Researcher: A tyrosine on a strand of the target, a LytTR family transcriptional regulator from Bacteroidota, lies beneath loops of this nanobody binder.
The target sequence is MPQSIVLHTISETHIVRVQDIIYCKGDGPYTFFNLVNGKHLLVSKPLKHYEEILAAPWFLRTHQSYLVNKNYVEKIARSEYLVLKNNEEIPVSSRRKNYILNALAAL
The starting binder is QVQLQESGGGLVQAGGSLRLSCKASGIILSFNAVTWYRQAPGKERELVALIFSSGWRYTVDSVKGRFTISRDNVQNTVYLEMNNLKPEDTAVYYCNAEDDSTKAAYWGQGTQVTVSS

In silico complex, binder last:
């Protein structure tokens, strides 16, 4: 896993440190990046592209459309969603629950 | 051929409300990601809200609970409902859409929002 990745938005090219990525939200050909310090980027590449780059064990595919940096996970609530350190809630799909619980226990 | 037209901006007192519209021709907004950006004088353009073709929506923390993005597929229009406006919301607001098939990006001309204290 690289220390930085290049994200091409429609207006700019950003060099982003992997540690600054809180989570990614995919939707078809797009991936939305939520970064530290209130920064947000939208890129025209599918989430699967970034899952191949932002690899386990540091990033967890919690849901078909979410890829989460486990360093920003605060807790797992009711085994249904993650609460992140920025207080955002990220779904965990039912088929991924045990994988996610095991990955978080290994921290 | 593709046009995005923002409207609904204006001068409003703090605590007031505005509804911005982004009406499109030549592109179907419901098939694409549509984003509202804003740019204040001397500042970089920043993402404010987005809506994906799936209907998934996001608003940034500074406007969460005050701004709502929505889409009317019949009118081919995306809205930004802005409530409890603050002077720091003063900016030119732009809508943006990217045509997934051509990867071409389209911007409106912008609409000015001015919030007086």
């Amino acid at each position: 896993m690289p220390q930085s990745i290049v994200l091409h938005t429609i207006s700019e090219t950003h060099i982003v440190r992997v540690q600054d990525i809180i989570y990614c939200k995919g939707d078809g050909p797009y991936t939305f990046f939520n970064l530290v310090n209130g920064k947000h980027l939208l890129v025209s590449k599918p989430l699967k592209h970034y899952e191949e780059i932002l690899a386990a064990p540091w990033f967890l595919r919690t849901h078909q459309s979410y890829l989460v940096n486990k360093n920003y996970v605060e807790k797992i609530a009711r085994s249904e969603y993650l609460v992140l350190k920025n207080n955002e809630e990220i779904p965990v799909s039912s088929r991924r629950k045990n994988y996610i619980l095991n990955a978080l226990a290994a921290l | 051929q593709v046009q995005l037209q923002e409207s609904g901006g204006g001068l409003v007192q703090a605590g007031g409300s505005l509804r911005l519209s982004c009406k499109a021709s030549g592109i179907i907004l419901s098939f694409n990601a549509v984003t509202w950006y804003r740019q204040a004088p001397g500042k970089e353009r920043e993402l404010v809200a987005l809506i994906f073709s799936s209907g998934w929506r996001y608003t940034v923390d500074s406007v969460k609970g005050r701004f709502t993005i929505s889409r009317d597929n019949v009118q081919n229009t995306v809205y930004l409902e802005m409530n409890n406006l603050k002077p720091e919301d003063t900016a030119v607001y732009y809508c943006n859409a990217e045509d997934d098939s051509t990867k071409a990006a389209y911007w409106g001309q912008g609409t000015q929002v001015t919030v007086s204290s």

Modeller: That is target Y30, near F32 and L42. Numbering is sequential along each chain, not by an antibody scheme. All structures and binding outcomes here are predicted, and none is measured.

Researcher: Could W56E/Y58A/A105V cost the binder some predicted grip?

Modeller: Yes, the modelled grip loosens greatly. In the parent sequence, CDR2 residue W56 packs against target K25 and F32 and hydrogen bonds to Y66. Neighbouring Y58 contacts target F32, H40 and E88, while A105 in CDR3 meets I10. The mutant cannot be placed reliably, so its contacts are unknown.

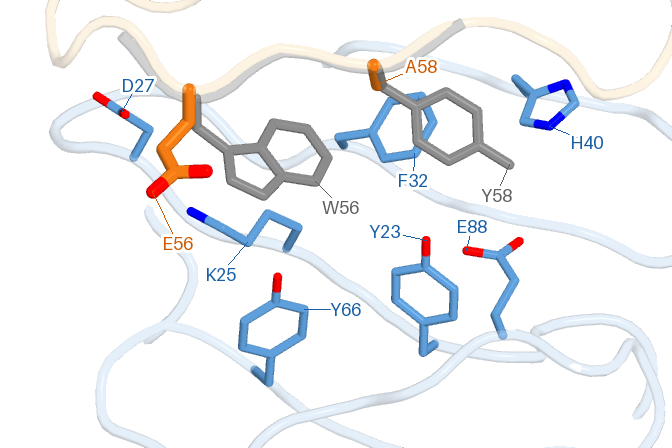
Y58A and W56E near target K25, F32 and H40, with old side chains gray, new ones orange and target residues blue. Only one of the repeated predictions is pictured each time, with dashes for its possible hydrogen bonds; the text follows the consensus of the predictions, so the two can differ.

Researcher: After Y58M/N96F, how well should it bind?

Modeller: Less well, by prediction, and its position is uncertain. Methionine cannot reproduce Y58's hydrogen bonds to target N34, H40 and E88, and phenylalanine adds bulk where CDR3 meets target I10. Either could matter.

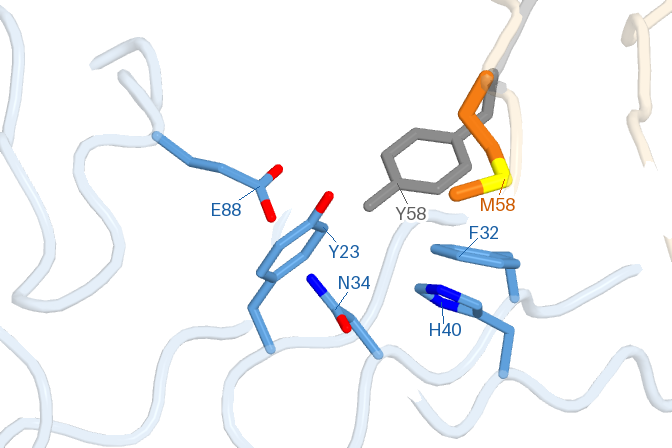
Y58M near target F32, N34, H40 and E88.

Researcher: Is T35D/F52L/S54N a poorer predicted binder than the parent sequence?

Modeller: Yes, predicted to be far poorer, with no dependable placement. In CDR2, F52 lies against target D27, Y30, F32 and L42, and S54 hydrogen bonds to D27. Leucine may fill that space less well, while T35D in CDR1 brings charge near greasy target L42.

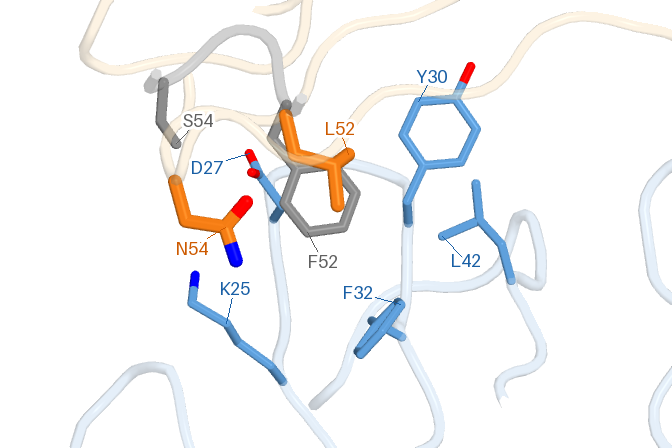
F52L and S54N near target D27, Y30, F32 and L42.

Researcher: What happens to predicted affinity with F52Y/E98N/D100M?

Modeller: Computed affinity falls sharply, and the geometry is unresolved. Besides adding a hydroxyl at 52, this alters CDR3, where E98 hydrogen bonds to target S44 and, through backbone, Y30, and D100 rests on target P29. No single mutation can be blamed.

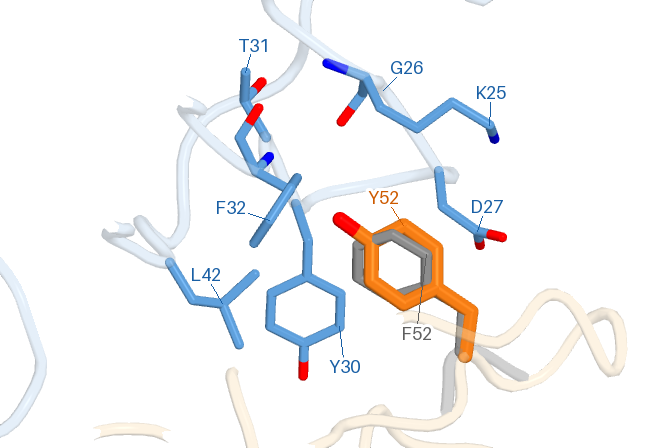
F52Y near target D27, Y30 and F32.

Researcher: Does F52K/E98D make the modelled association less stable?

Modeller: Yes, much less stable in the prediction, with no clear binding arrangement. Lysine puts charge against a largely hydrophobic patch, and the shorter aspartate may not reach target S44.

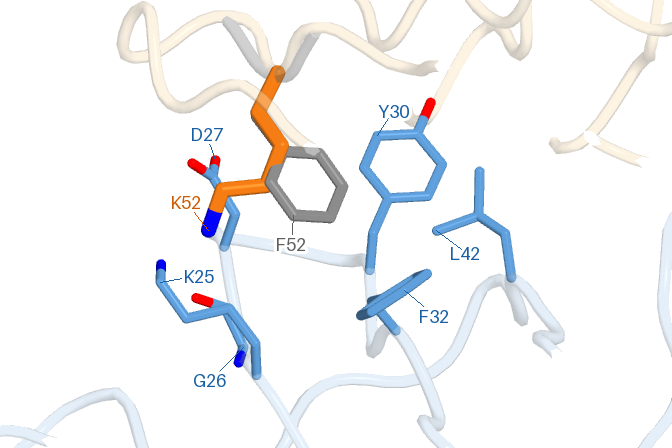
F52K near target Y30, F32 and L42.

Researcher: Could N32S/F52W/A105Y weaken the predicted hold?

Modeller: Yes, the computed hold is far weaker and the placement doubtful. N32 in CDR1 only grazes target Y30. The larger rings at 52 and 105 may crowd the target, though their effects are not separated.

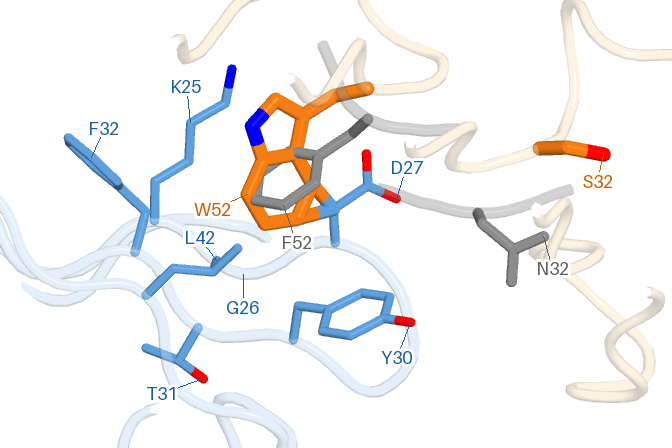
F52W and N32S near target D27, Y30 and F32.

Researcher: How well should it bind with W56E alone?

Modeller: Far less well, the prediction says, without a trustworthy orientation. Glutamate might pair with target K25, but that apparently cannot replace a broad ring covering K25 and F32 and bonding to Y66.

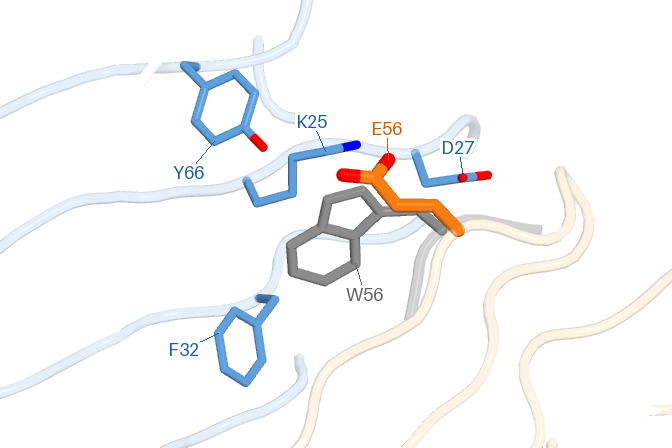
W56E near target K25, F32 and Y66.

Researcher: Is S54D expected to be a poorer binder?

Modeller: No, it is predicted to be about equivalent. The hydrogen bond to target D27 gives way to a salt bridge with K25. Binder F52 gains contact with K25 and S53 a backbone bond to D27, while Y58 loses its bonds to target N34 and E88. These seem to cancel, and the parent sequence stays.

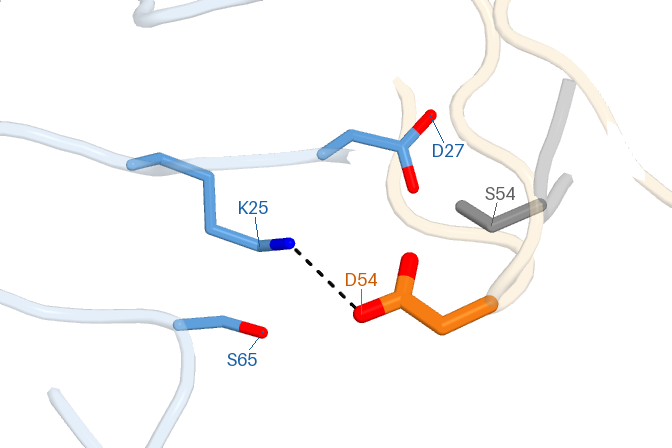
S54D near target K25 and D27.

Researcher: What does E98R/D99K do to predicted affinity?

Modeller: Computed affinity rises, and this becomes the parent sequence. R98 gives up glutamate's hydrogen bonds but packs against target I10, Y30 and L42, plausibly using its long aliphatic stem. Position 99, previously without a steady partner, now makes the backbone bond to Y30. The pair shares the credit.

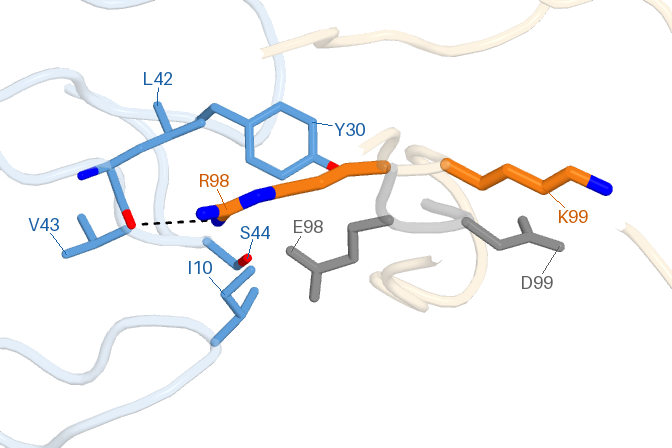
E98R and D99K near target I10, Y30, L42 and S44.

Researcher: Does Y58V destabilize the predicted complex?

Modeller: Yes, the modelled complex is far less stable and poorly defined. Valine has neither tyrosine's reach nor its hydroxyl, and its branched, nonpolar shape may sit badly beside target H40 and E88.

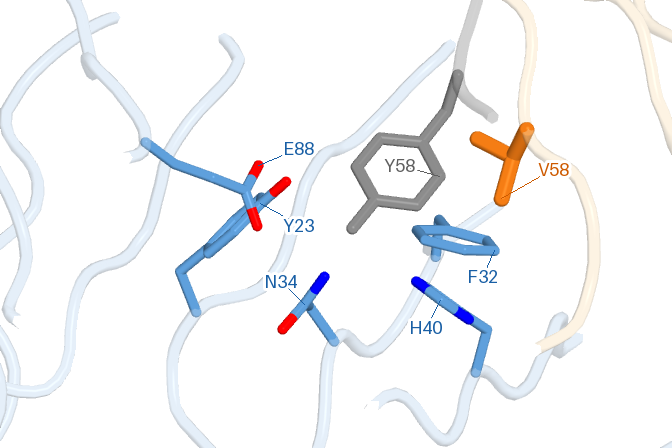
Y58V near target F32, H40 and E88.

Researcher: Could L50E/F52R loosen the modelled grip?

Modeller: Yes, the predicted grip loosens severely, leaving no reliable fit. Both CDR2 residues lie against target F32, and burying charges there probably costs too much lost hydration.

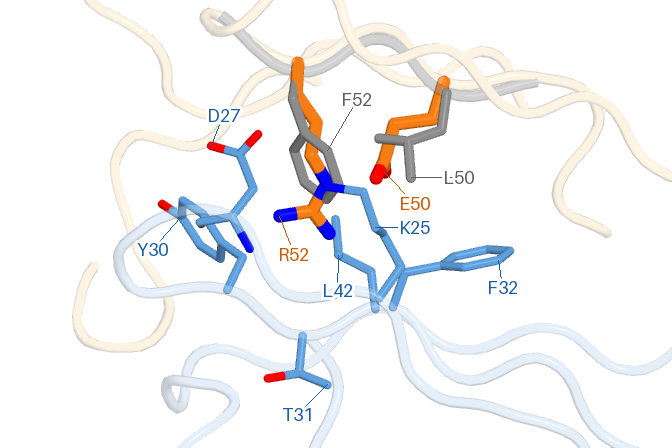
F52R and L50E near target Y30, F32 and L42.

Researcher: After W56Q/R98F, how well is it expected to bind?

Modeller: Much less well in the prediction, which settles on no arrangement. Glutamine removes the ring over target K25 and F32, perhaps enough by itself given W56E. Rigid phenylalanine may also fit worse than arginine among target I10, Y30 and L42.

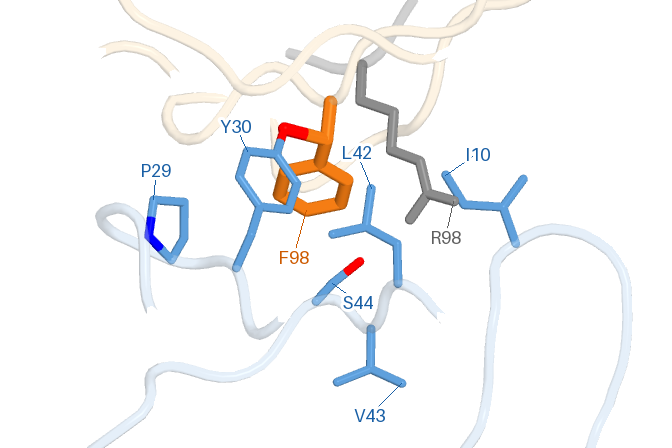
R98F near target I10, Y30 and L42.

Researcher: Is Y58E/D100S a poorer binder by prediction?

Modeller: Yes, computed to be far poorer, and its placement is unclear. Glutamate at 58 could repel target E88, while serine changes the residue resting on target P29.

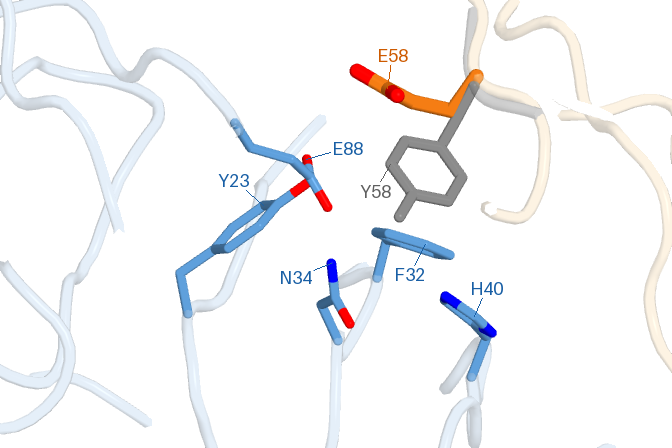
Y58E near target F32, H40 and E88.

Researcher: What happens to predicted affinity with Y58S?

Modeller: Modelled affinity rises, so the parent sequence takes this mutation. Of tyrosine's contacts, serine keeps only the packing on target F32. Framework D61 gains contact with target G38, and F52 loses Y30. A small, neutral, polar residue may let the binder settle differently where valine does not, but the contacts alone do not explain the gain.

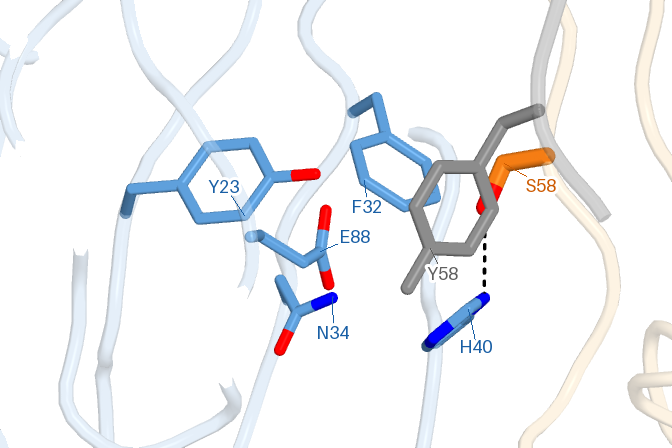
Y58S near target F32, H40 and E88.

Researcher: Does A33V/S101A/A105N make the predicted association less stable?

Modeller: Yes, far less stable as modelled, with uncertain geometry. A33 in CDR1 skims target Y30 and L42, so valine may crowd them. In CDR3, S101 has no steady partner and A105 only brushes target I10.

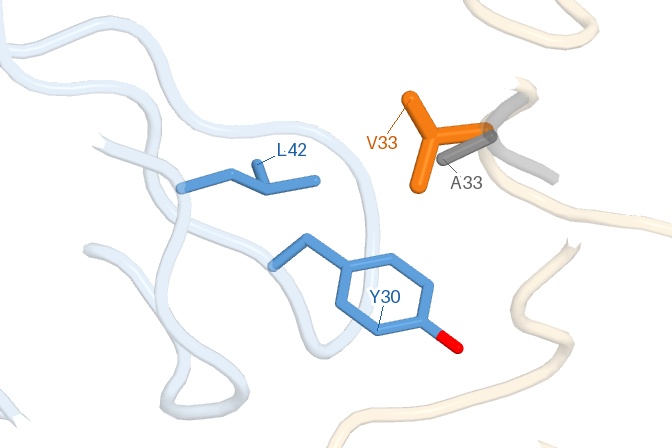
A33V near target Y30 and L42.

Researcher: Could L50F cost it some predicted grip?

Modeller: Yes, a great deal of computed grip, and no convincing placement emerges. Leucine nestles against target F32 and L42. Phenylalanine is also hydrophobic, so size or shape is the likely problem.

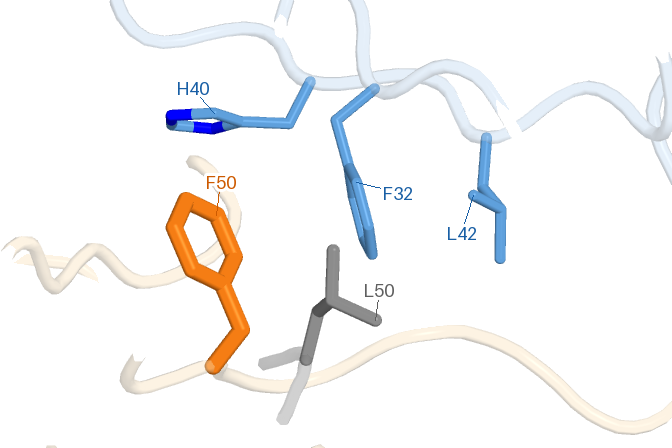
L50F near target F32, H40 and L42.

Researcher: How well should it bind after I28T/N32D/S101A?

Modeller: Better, by prediction, making this the new parent sequence. In CDR1, position 28 still has no steady contact, and D32 lies against target Y30 as asparagine does. A101 takes over target P29 from D100, a nonpolar pairing that suits alanine. Binder F52 regains target Y30, and N96 meets I10. No mutation is isolated, but S101A's presence here points to A33V or A105N for the loss in their shared mutant.

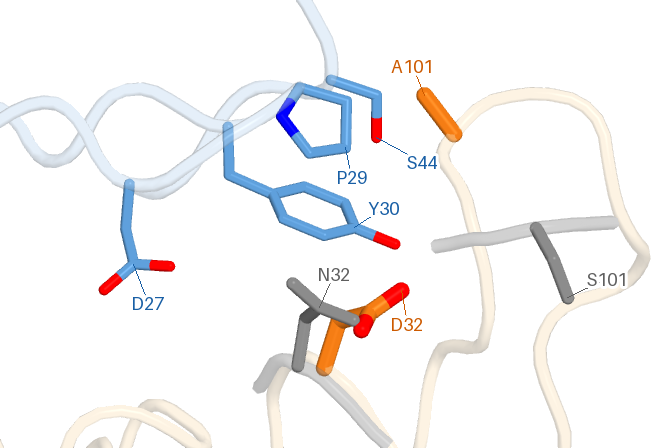
N32D and S101A near target P29 and Y30.

Researcher: Is L29F/F31P/A105N a poorer predicted binder?

Modeller: No, it is modelled as about equivalent and is not kept. CDR1 positions 29 and 31 have no steady target contact before or after, and N105 still meets target I10. Binder D100 replaces A101 against target P29, and A33 loses Y30.

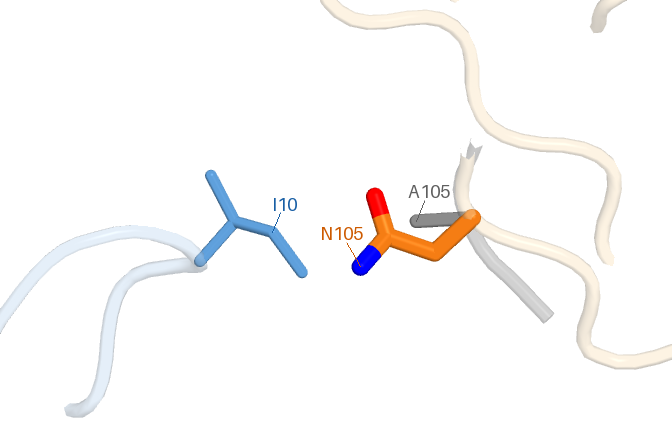
A105N near target I10.

Researcher: What does A105N alone do to predicted affinity?

Modeller: Computed affinity holds about steady, so the parent sequence stands. N105 has no steady contact with target I10, and D100 again replaces A101 at P29. The alanine contact seems dispensable, leaving A33V the likeliest cause of the earlier loss.

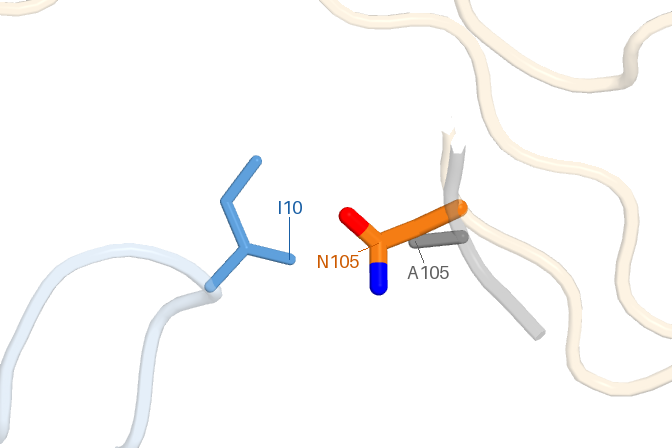
A105N near target I10.

Researcher: Which design is best overall?

Modeller: The one carrying I28T/N32D/Y58S/E98R/D99K/S101A. It is predicted to bind far better than the start, with moderate confidence in its interface.
Its sequence is QVQLQESGGGLVQAGGSLRLSCKASGITLSFDAVTWYRQAPGKERELVALIFSSGWRSTVDSVKGRFTISRDNVQNTVYLEMNNLKPEDTAVYYCNARKDATKAAYWGQGTQVTVSS

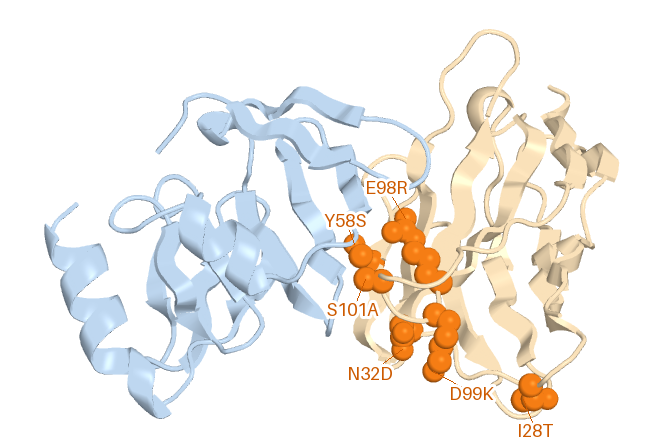
The final complex, with the target pale blue, the binder pale orange and side chains that differ from the start as orange spheres.

Researcher: What does this target want from a binder?

Modeller: The predictions favor closely fitted hydrophobic cover over target Y30, F32 and L42, from binder L50 and F52, with W56 spanning target K25 and F32. W56 and L50 each suffer from a single mutation. Every mutant replacing F52 also loses predicted affinity, though always alongside other changes.

At binder 58 they favor serine, which in the final model touches target F32 and hydrogen bonds to H40. In CDR3 they favor R98 paired with K99, the arginine lying along target I10 and Y30 and finally bonding to S44. Alanine at 101 meets target P29, and is favored together with T28 and D32. Position 54 accepts serine or aspartate, and 105 alanine or asparagine.

They disfavor glutamate at 56, valine at 58 and phenylalanine at 50. Less directly, they argue against charge at 50 or 52, an acid at 58 facing target E88, and extra bulk at 33.